Editing a nanobody against a pyrophosphatase

The target, a pyrophosphatase or one domain of it: MTLNEMAEQIEAVANRYAQEINITRDDDWYVFKLQEELGELTQKFLMMSNRARQKGFSPEEIRRQFEDEVADTFSLVVLLARHFKVDLETAVDRKWFKYLKE

The starting binder, a nanobody (VHH): EVQLVESGGGLVQAGGSLRLSCAASGRPISRYNMGWFRQAPGKERTFVARIYAGDGITYYADSVKGRFTISRDNAKNTVYLQMNSLKPEDTAIYYCAARDNSPFYGRTMYWGQGTQVTVSS

This is the structural model for those sequences.
Amino acid sequence: MTLNEMAEQIEAVANRYAQEINITRDDDWYVFKLQEELGELTQKFLMMSNRARQKGFSPEEIRRQFEDEVADTFSLVVLLARHFKVDLETAVDRKWFKYLKE
Amino acid sequence: EVQLVESGGGLVQAGGSLRLSCAASGRPISRYNMGWFRQAPGKERTFVARIYAGDGITYYADSVKGRFTISRDNAKNTVYLQMNSLKPEDTAIYYCAARDNSPFYGRTMYWGQGTQVTVSS
Repeated sequence: MTLNEMAEQIEAVANRYAQEINITRDDDWYVFKLQEELGELTQKFLMMSNRARQKGFSPEEIRRQFEDEVADTFSLVVLLARHFKVDLETAVDRKWFKYLKE
Repeated sequence: EVQLVESGGGLVQAGGSLRLSCAASGRPISRYNMGWFRQAPGKERTFVARIYAGDGITYYADSVKGRFTISRDNAKNTVYLQMNSLKPEDTAIYYCAARDNSPFYGRTMYWGQGTQVTVSS
């Protein structure tokens, strides 16, 4: 699956939920929602490293929750990029992959 | 919002079985991580079993592994807890819970009103 194919599937999921719960995903939504998901990722990291309360979850469940937050964070970046018409592959190629030629 | 109503509790002899049901309304349970918790008199509410949205993987408290089975029927919008080999220590109010785990919703926990299970020796 290409990044573009994955982005299409992520958008389809996000659009379905937005319609079902009747929300508008304006410019602010993407930025603030990404910030929220980073907070959730941090919480799961602290739980996974035993620096926060386990809240009745097993280590396996905490690891799964951490993986889910990574997926949420990635998906929000993809959604943000799509909303603001950022071609992620082009931007990453321009900004990161130039260092492969060194 | 999802509303949850538990049923199937009652008095049962040690070694017996019960099946709890949690009927959901307002939202499809297929979108939630569903669970059962219990609260014995004077104790904190504790985790019993969980079934994850999507892949349906299950987790159990050590005290109930091998005896209890969580399942769901999306068509009936209902979650079940099959409780076998019941012990007096299983006596508690059993609560159904739903946790929204989508990126569009907060991590809100929805609770039922509870159903009493009493296991006599």

The site is mostly helical. On the target, Y17, I21 and W29 contribute to a largely hydrophobic patch with E20 at its edge, while E61 and R64 form a charged patch beside the loop carrying F57. At the start, the binder's CDR3 loop covers the first patch, CDR1 reaches E20, and CDR2 meets the second patch. Residues are numbered sequentially along each chain, without an antibody numbering scheme.

All structures and binding outcomes here are computed predictions, not measurements. Each variant is made from, and compared with, the baseline: the best design up to that point.

1. Q: Is Y59T, in CDR2, predicted to be deleterious to binding of the target? A: Yes, deleterious. The binder's Y59 rests against the target's E61, and with threonine in its place the complex cannot be modelled with confidence. A short, branched side chain probably cannot replace the broad ring, though there is no reliable pose to confirm this. Y59 stays.

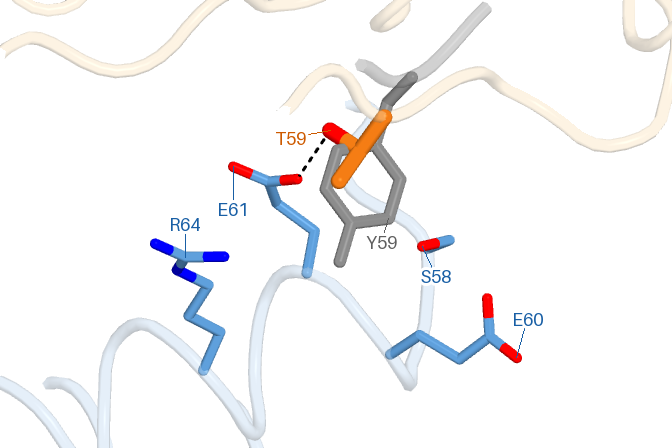
Y59T near the target's S58, E60, E61 and R64, with the old side chain in gray, the new one in orange and target residues in blue. These views use one predicted model apiece and draw its polar contacts as dashes; the discussion ignores those that don't recur across predictions.

2. Q: Suppose A53F were present in CDR2. Would the nanobody be expected to become a poorer binder? A: No, about as good as before. Alanine only grazes the target's R64, and the much larger phenylalanine does no more, so the added bulk seems to find nothing to grip. Elsewhere, the binder's F104 trades the target's A14 for E37 and D72, and the binder's Y105 leaves I21. The baseline is unchanged.

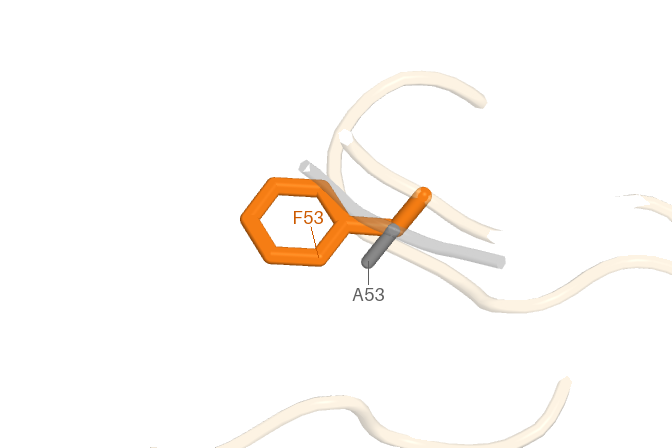
A53F, with no target residue near enough to be drawn.

3. Q: In predicted binding, is the CDR3 variant S102T an improvement or a regression over the baseline? A: An improvement. Serine and threonine both lie against the target's Y17, and the neighbouring binder residue P103 now also reaches the target's V13. Threonine keeps the hydroxyl and adds a methyl group, which may fit the aromatic surface more snugly or steady the loop. S102T enters the baseline.

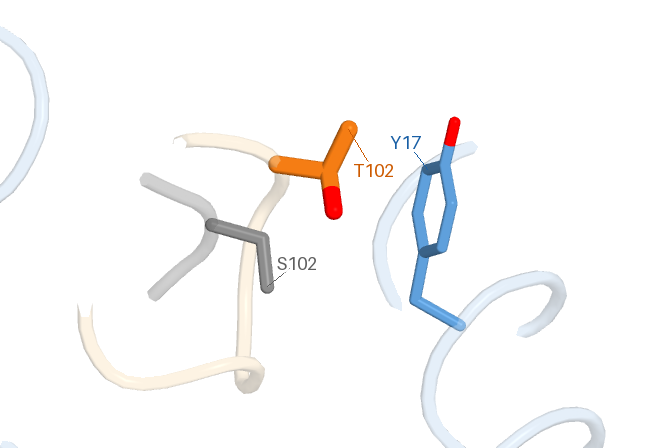
S102T beside the target's Y17.

4. Q: What happens to predicted affinity when P103K is introduced into CDR3? A: It falls sharply. Proline sits against the target's V13 and Y17, whereas the lysine variant yields no trustworthy pose. The edit frees a constrained backbone and brings a charge to a nonpolar contact, and either could be responsible. P103 is retained.

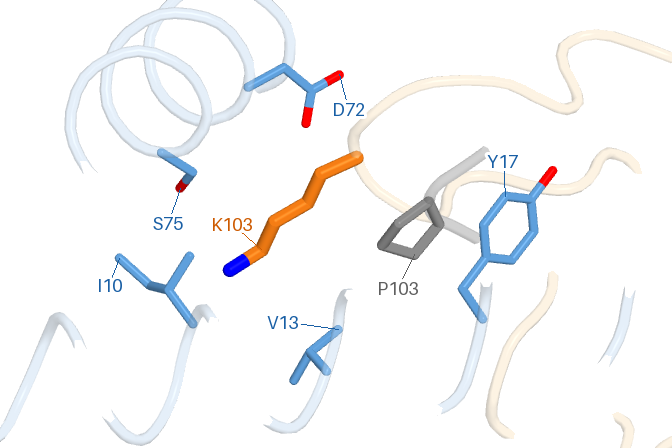
P103K with the target's I10, V13, Y17, D72 and S75.

5. Q: Would Y105K, in CDR3, be considered an affinity-maturing change? A: No, modelled affinity stays flat. In this baseline, tyrosine hydrogen-bonds to the target's E20 and lies against E20 and I21. Lysine keeps only the I21 contact. Its long hydrocarbon stem may substitute adequately for the ring in this pose, and the hydrogen bond appears dispensable. The edit is not adopted.

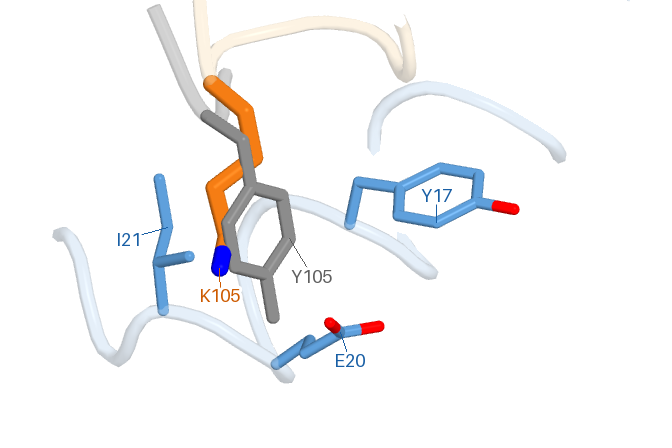
Y105K with the target's Y17, E20 and I21.

6. Q: Is Y105R expected to be deleterious to binding? A: No, it is neutral. Like lysine, arginine holds on to the target's I21 and gives up E20, forming no salt bridge despite that nearby acid. The binder's R107 does pair with the target's E40, but without net benefit. Y105 remains in the baseline.

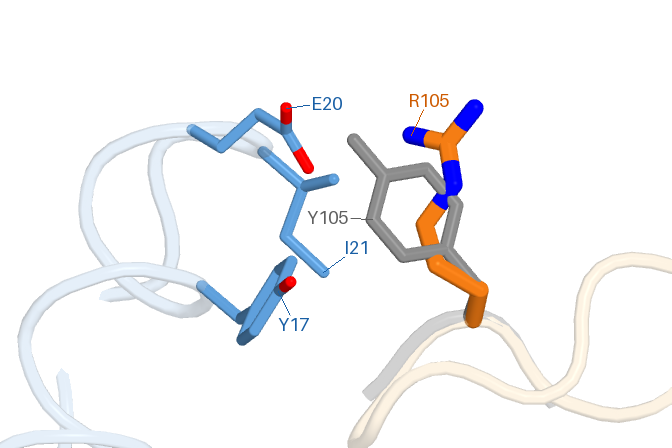
Y105R with the target's Y17, E20 and I21.

7. Q: Suppose R27I were present in CDR1. Would the model predict a poorer binder? A: No, about as good as before. Arginine forms a salt bridge with the target's E20, while isoleucine makes no lasting contact. Meanwhile the binder's Y105 gains a hydrogen bond to the backbone of the target's A14, its R107 pairs with E40, and its P103 loses V13. The lost salt bridge may be worth little, or these shifts may offset it. R27 stays.

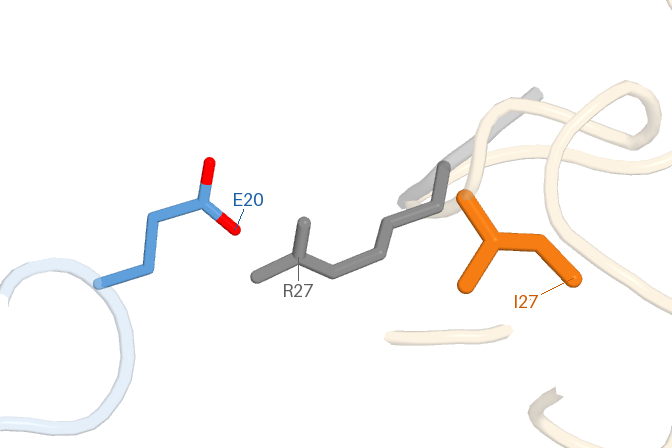
R27I and the target's E20.

8. Q: In predicted binding, is the variant combining G56D in CDR2 with F104I in CDR3 an improvement or a regression? A: An improvement. Binder position 56 has no stable contact with the target as either glycine or aspartate. At 104, phenylalanine lies against the target's A14, Y17 and W29, while isoleucine reaches D72 and L76 and makes a backbone hydrogen bond to K33. The binder's Y105 now touches the target's A14 and hydrogen-bonds to its backbone, though P103 leaves Y17. The smaller, branched side chain may let CDR3 settle better, but neither edit is tested alone, so the credit cannot be assigned. Both are carried forward.

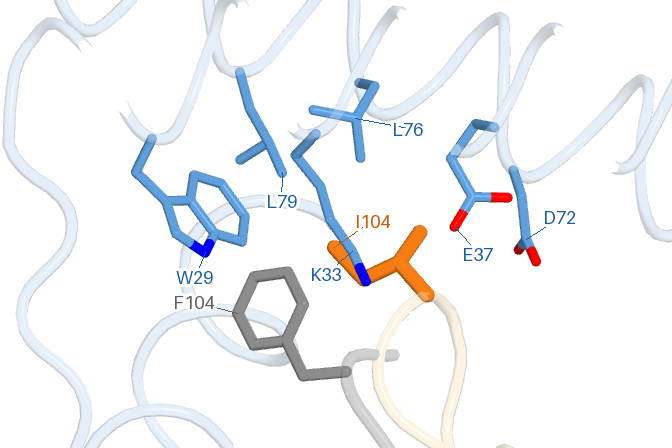
F104I, with the old binder laid onto the new pose, among the target's W29, K33, E37, D72, L76 and L79.

9. Q: What happens to predicted affinity when R50Y and Y59G are introduced together into CDR2? A: It drops steeply. The binder's R50 leans on the target's F57 and forms a salt bridge with E61, whereas tyrosine merely touches E61. Glycine at 59 gives up that position's contact with E61. The pose shifts, bringing the binder's F47 onto the target's G56 and F57 and taking its I104 off L76. A weakened hold around E61 is a plausible cause, although the two edits cannot be separated. Neither is kept.

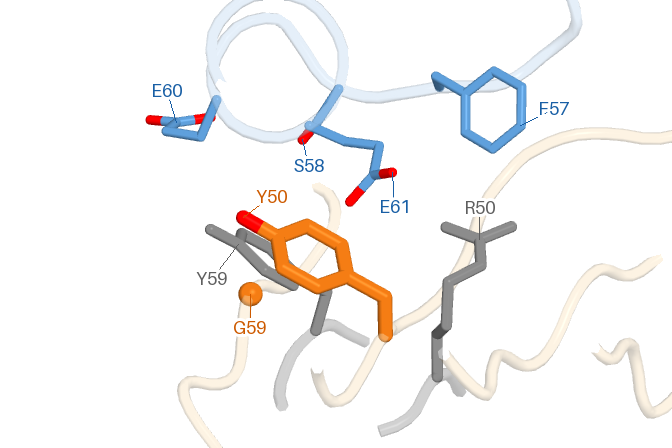
R50Y and Y59G with the target's F57, S58, E60 and E61.

10. Q: Would I104V, in CDR3, be predicted to mature affinity? A: No, it erodes affinity badly. Valine preserves the backbone hydrogen bond to the target's K33 and the contact with L76, loses D72, and picks up packing against W29 and K33. These contacts do little to explain so large a loss. Being one carbon shorter, valine may simply fill the space less well. I104 stays.

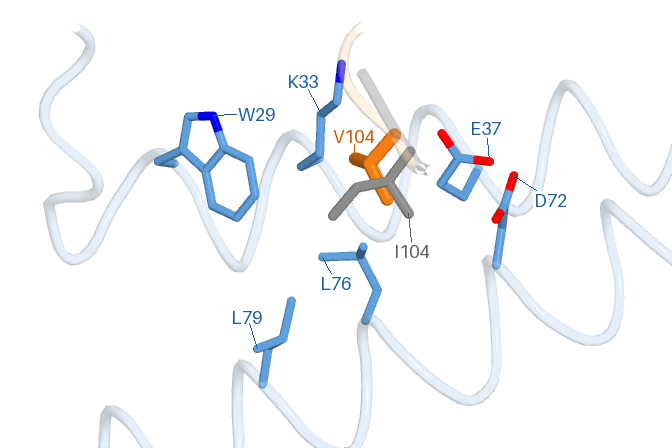
I104V among the target's W29, K33, E37, D72, L76 and L79.

11. Q: Is R31K in CDR1, together with Y105G in CDR3, predicted to be deleterious? A: Yes, strongly so. Lysine at 31 preserves arginine's contact with the target's Y17 and its salt bridge to E20. The change at 105 is more drastic: in this baseline tyrosine spreads across the target's A14, Y17, A18, I21, I23 and W29, while glycine only brushes I21 and K33. The binder's I104 also moves from D72 and L76 to A14 and Y17. Removing a whole side chain from the hydrophobic patch is the likelier cause, but R31K cannot be excluded. Both are discarded.

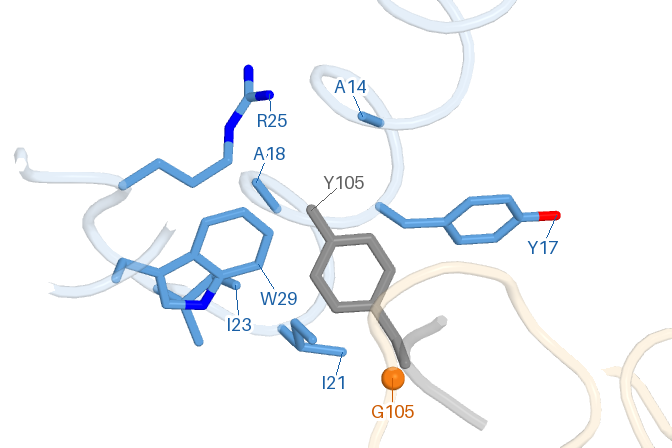
Y105G with the target's A14, Y17, A18, I21, I23, R25 and W29.

12. Q: Suppose Y52S were present in CDR2. Would the nanobody be expected to bind more poorly? A: Yes, much more poorly. Tyrosine hydrogen-bonds to the target's E61 and lies against E61 and R64. Serine also has a hydroxyl, but is apparently too short to deliver it and makes no persistent contact. The binder's R50 loses the target's F57 and its R27 loses E20. New contacts from the framework residues E44 and F47 to the target's R53, K55 and G56 do not compensate. Y52 is retained.

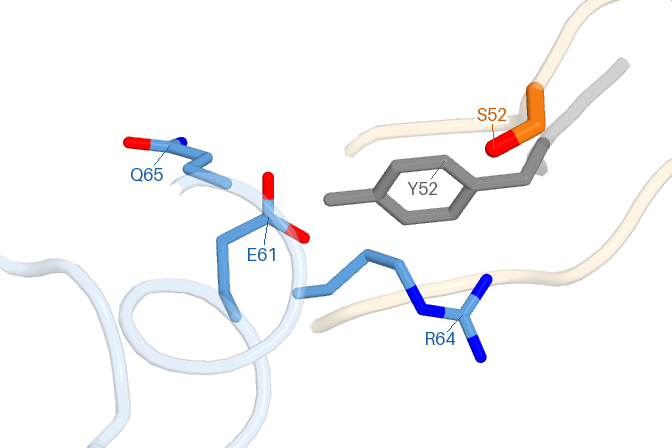
Y52S with the target's E61, R64 and Q65.

13. Q: In modelled binding, is the CDR3 variant with Y105F and R107G an improvement or a regression? A: A regression. Phenylalanine keeps most of tyrosine's packing but loses the target's I23 and, lacking a hydroxyl, the hydrogen bond to the A14 backbone. Glycine at 107 removes a salt bridge with the target's E37 and may loosen the loop. Either edit could account for the decline, and neither is adopted.

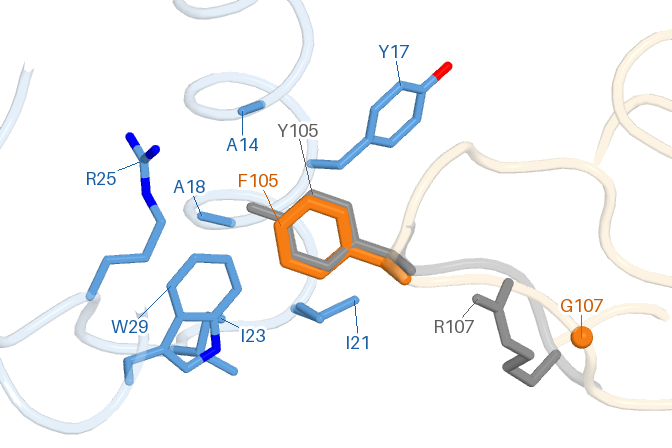
Y105F and R107G with the target's A14, Y17, A18, I21, I23, R25 and W29.

14. Q: What happens to predicted affinity when R50H is introduced into CDR2? A: It rises. Histidine keeps the contact with the target's F57 and replaces the salt bridge to E61 with a hydrogen bond and close packing. Its compact, polar ring seems to suit a position that meets both an aromatic residue and an acid. In the framework, the binder's E44 pairs with the target's R53, and its F47 settles on G56 and F57. Similar framework contacts appear with Y52S, so they are evidently not enough alone. The binder's R107 loses its salt bridge to E37. R50H joins the baseline.

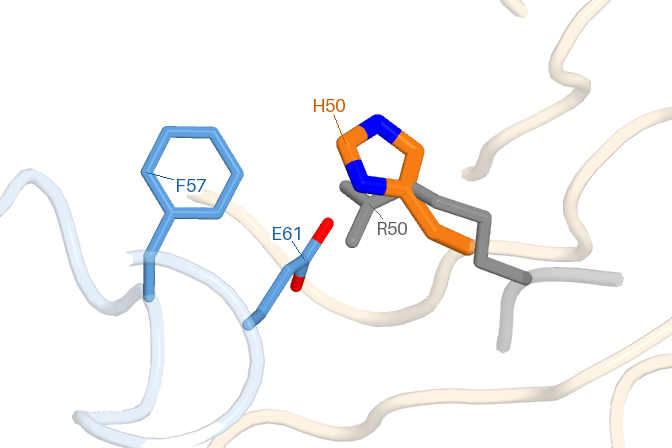
R50H beside the target's F57 and E61.

15. Q: Would Y59D, in CDR2, be predicted to mature affinity? A: No, it erodes affinity severely. The binder's Y59 now lies across the target's E60, E61 and R64. Aspartate gains a hydrogen bond to the target's S58, but abandons that packing and puts a negative charge near E61. The binder's Y52 also loses a hydrogen bond to Q65. Lost coverage and repulsion probably outweigh the new salt bridges from the binder's R107 to E37 and E69. Y59 stays.

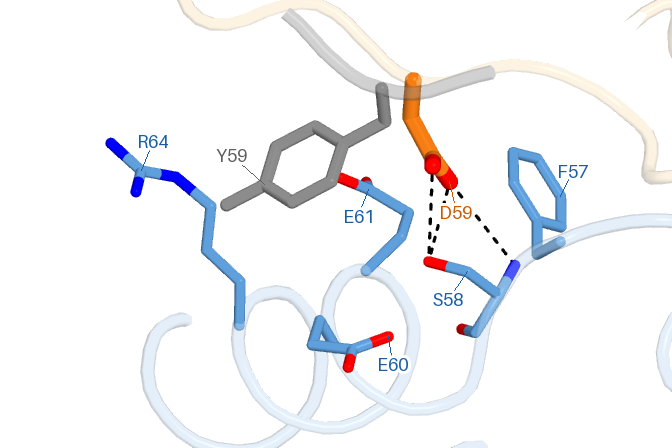
Y59D with the target's F57, S58, E60, E61 and R64.

16. Q: Is Y59H expected to be deleterious to binding? A: Yes, highly deleterious. Of tyrosine's partners on the target, histidine touches only E60, leaving E61 and R64. The binder's H50 also loses F57, and its Y52 loses the bond to Q65. Taken with threonine and aspartate, this suggests that the position needs tyrosine's size and reach, and that a smaller ring is insufficient. The baseline stands.

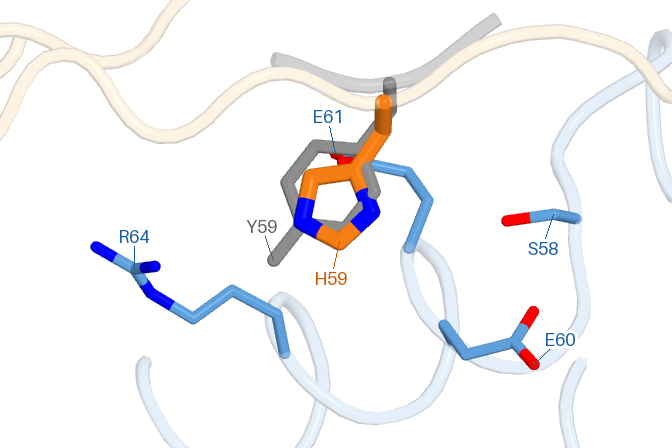
Y59H with the target's S58, E60, E61 and R64.

17. Q: Suppose H50W and I57Y were both present in CDR2. Would the model predict a poorer binder? A: Yes, a far poorer one. Tryptophan at 50 makes no stable contact, forfeiting histidine's hold on the target's F57 and E61. At binder position 57, isoleucine skims the target's R64, whereas tyrosine lies on E61. The binder's Y59 moves from E60 and R64 to the target's F57, and the framework salt bridge to the target's R53 disappears. The added bulk may crowd this patch, though neither edit can be singled out. Both are dropped.

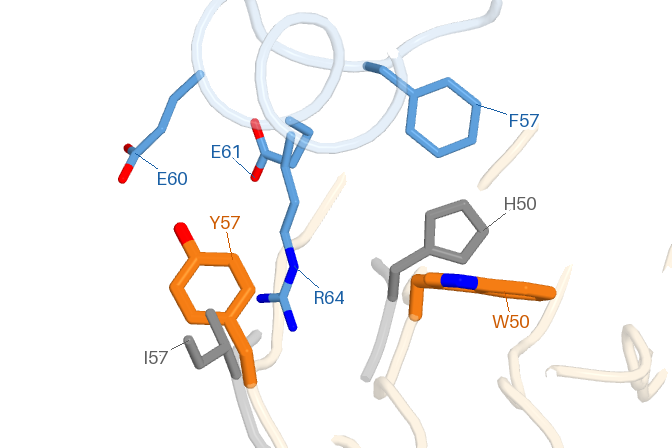
H50W and I57Y with the target's F57, E60, E61 and R64.

The best design overall is the variant from step 14, carrying R50H, G56D, S102T and F104I. It is predicted to bind far better than the starting nanobody, and its interface is modelled with confidence.

Its sequence: EVQLVESGGGLVQAGGSLRLSCAASGRPISRYNMGWFRQAPGKERTFVAHIYAGDDITYYADSVKGRFTISRDNAKNTVYLQMNSLKPEDTAIYYCAARDNTPIYGRTMYWGQGTQVTVSS

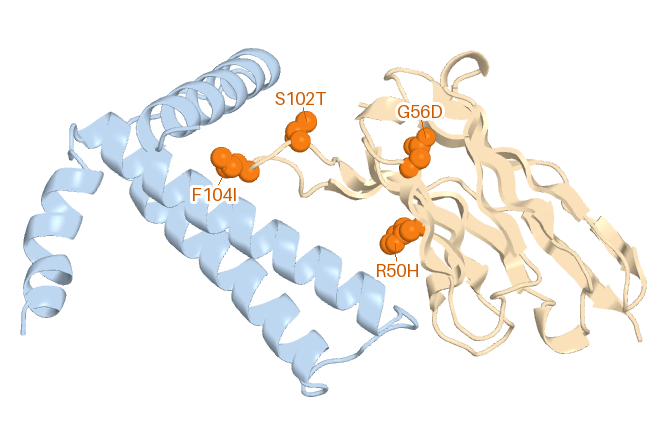
The whole final complex, with the target in pale blue, the binder in pale orange and the side chains that differ from the start as orange spheres.

What does this target want from a binder? On the hydrophobic patch, the predictions favor a closely fitted CDR3: threonine at 102 against the target's Y17, proline at 103 against V13 and Y17, and isoleucine at 104 against W29, K33 and L76. Position 105 appears to need a substantial side chain. Tyrosine there covers the surface from the target's A14 to W29, and lysine and arginine are shown to be tolerated only before the edits at 56 and 104.

On the charged patch, the predictions favor rings gathered around the target's E61: histidine at binder position 50, which also meets F57, and tyrosines at 52 and 59, which also meet R64. Salt bridges surround these contacts, from the binder's R27 and R31 to the target's E20, D55 to R64, and E44 to R53, although the one from R27 can be lost without a net predicted cost.

The predictions disfavor smaller side chains at binder positions 52 and 59, an acid at 59 beside the target's E61, lysine at 103 and valine at 104. Tyrosine or tryptophan at 50, and glycine or phenylalanine at 105, also fare poorly, but each is seen only alongside a second edit, so those warnings are less certain.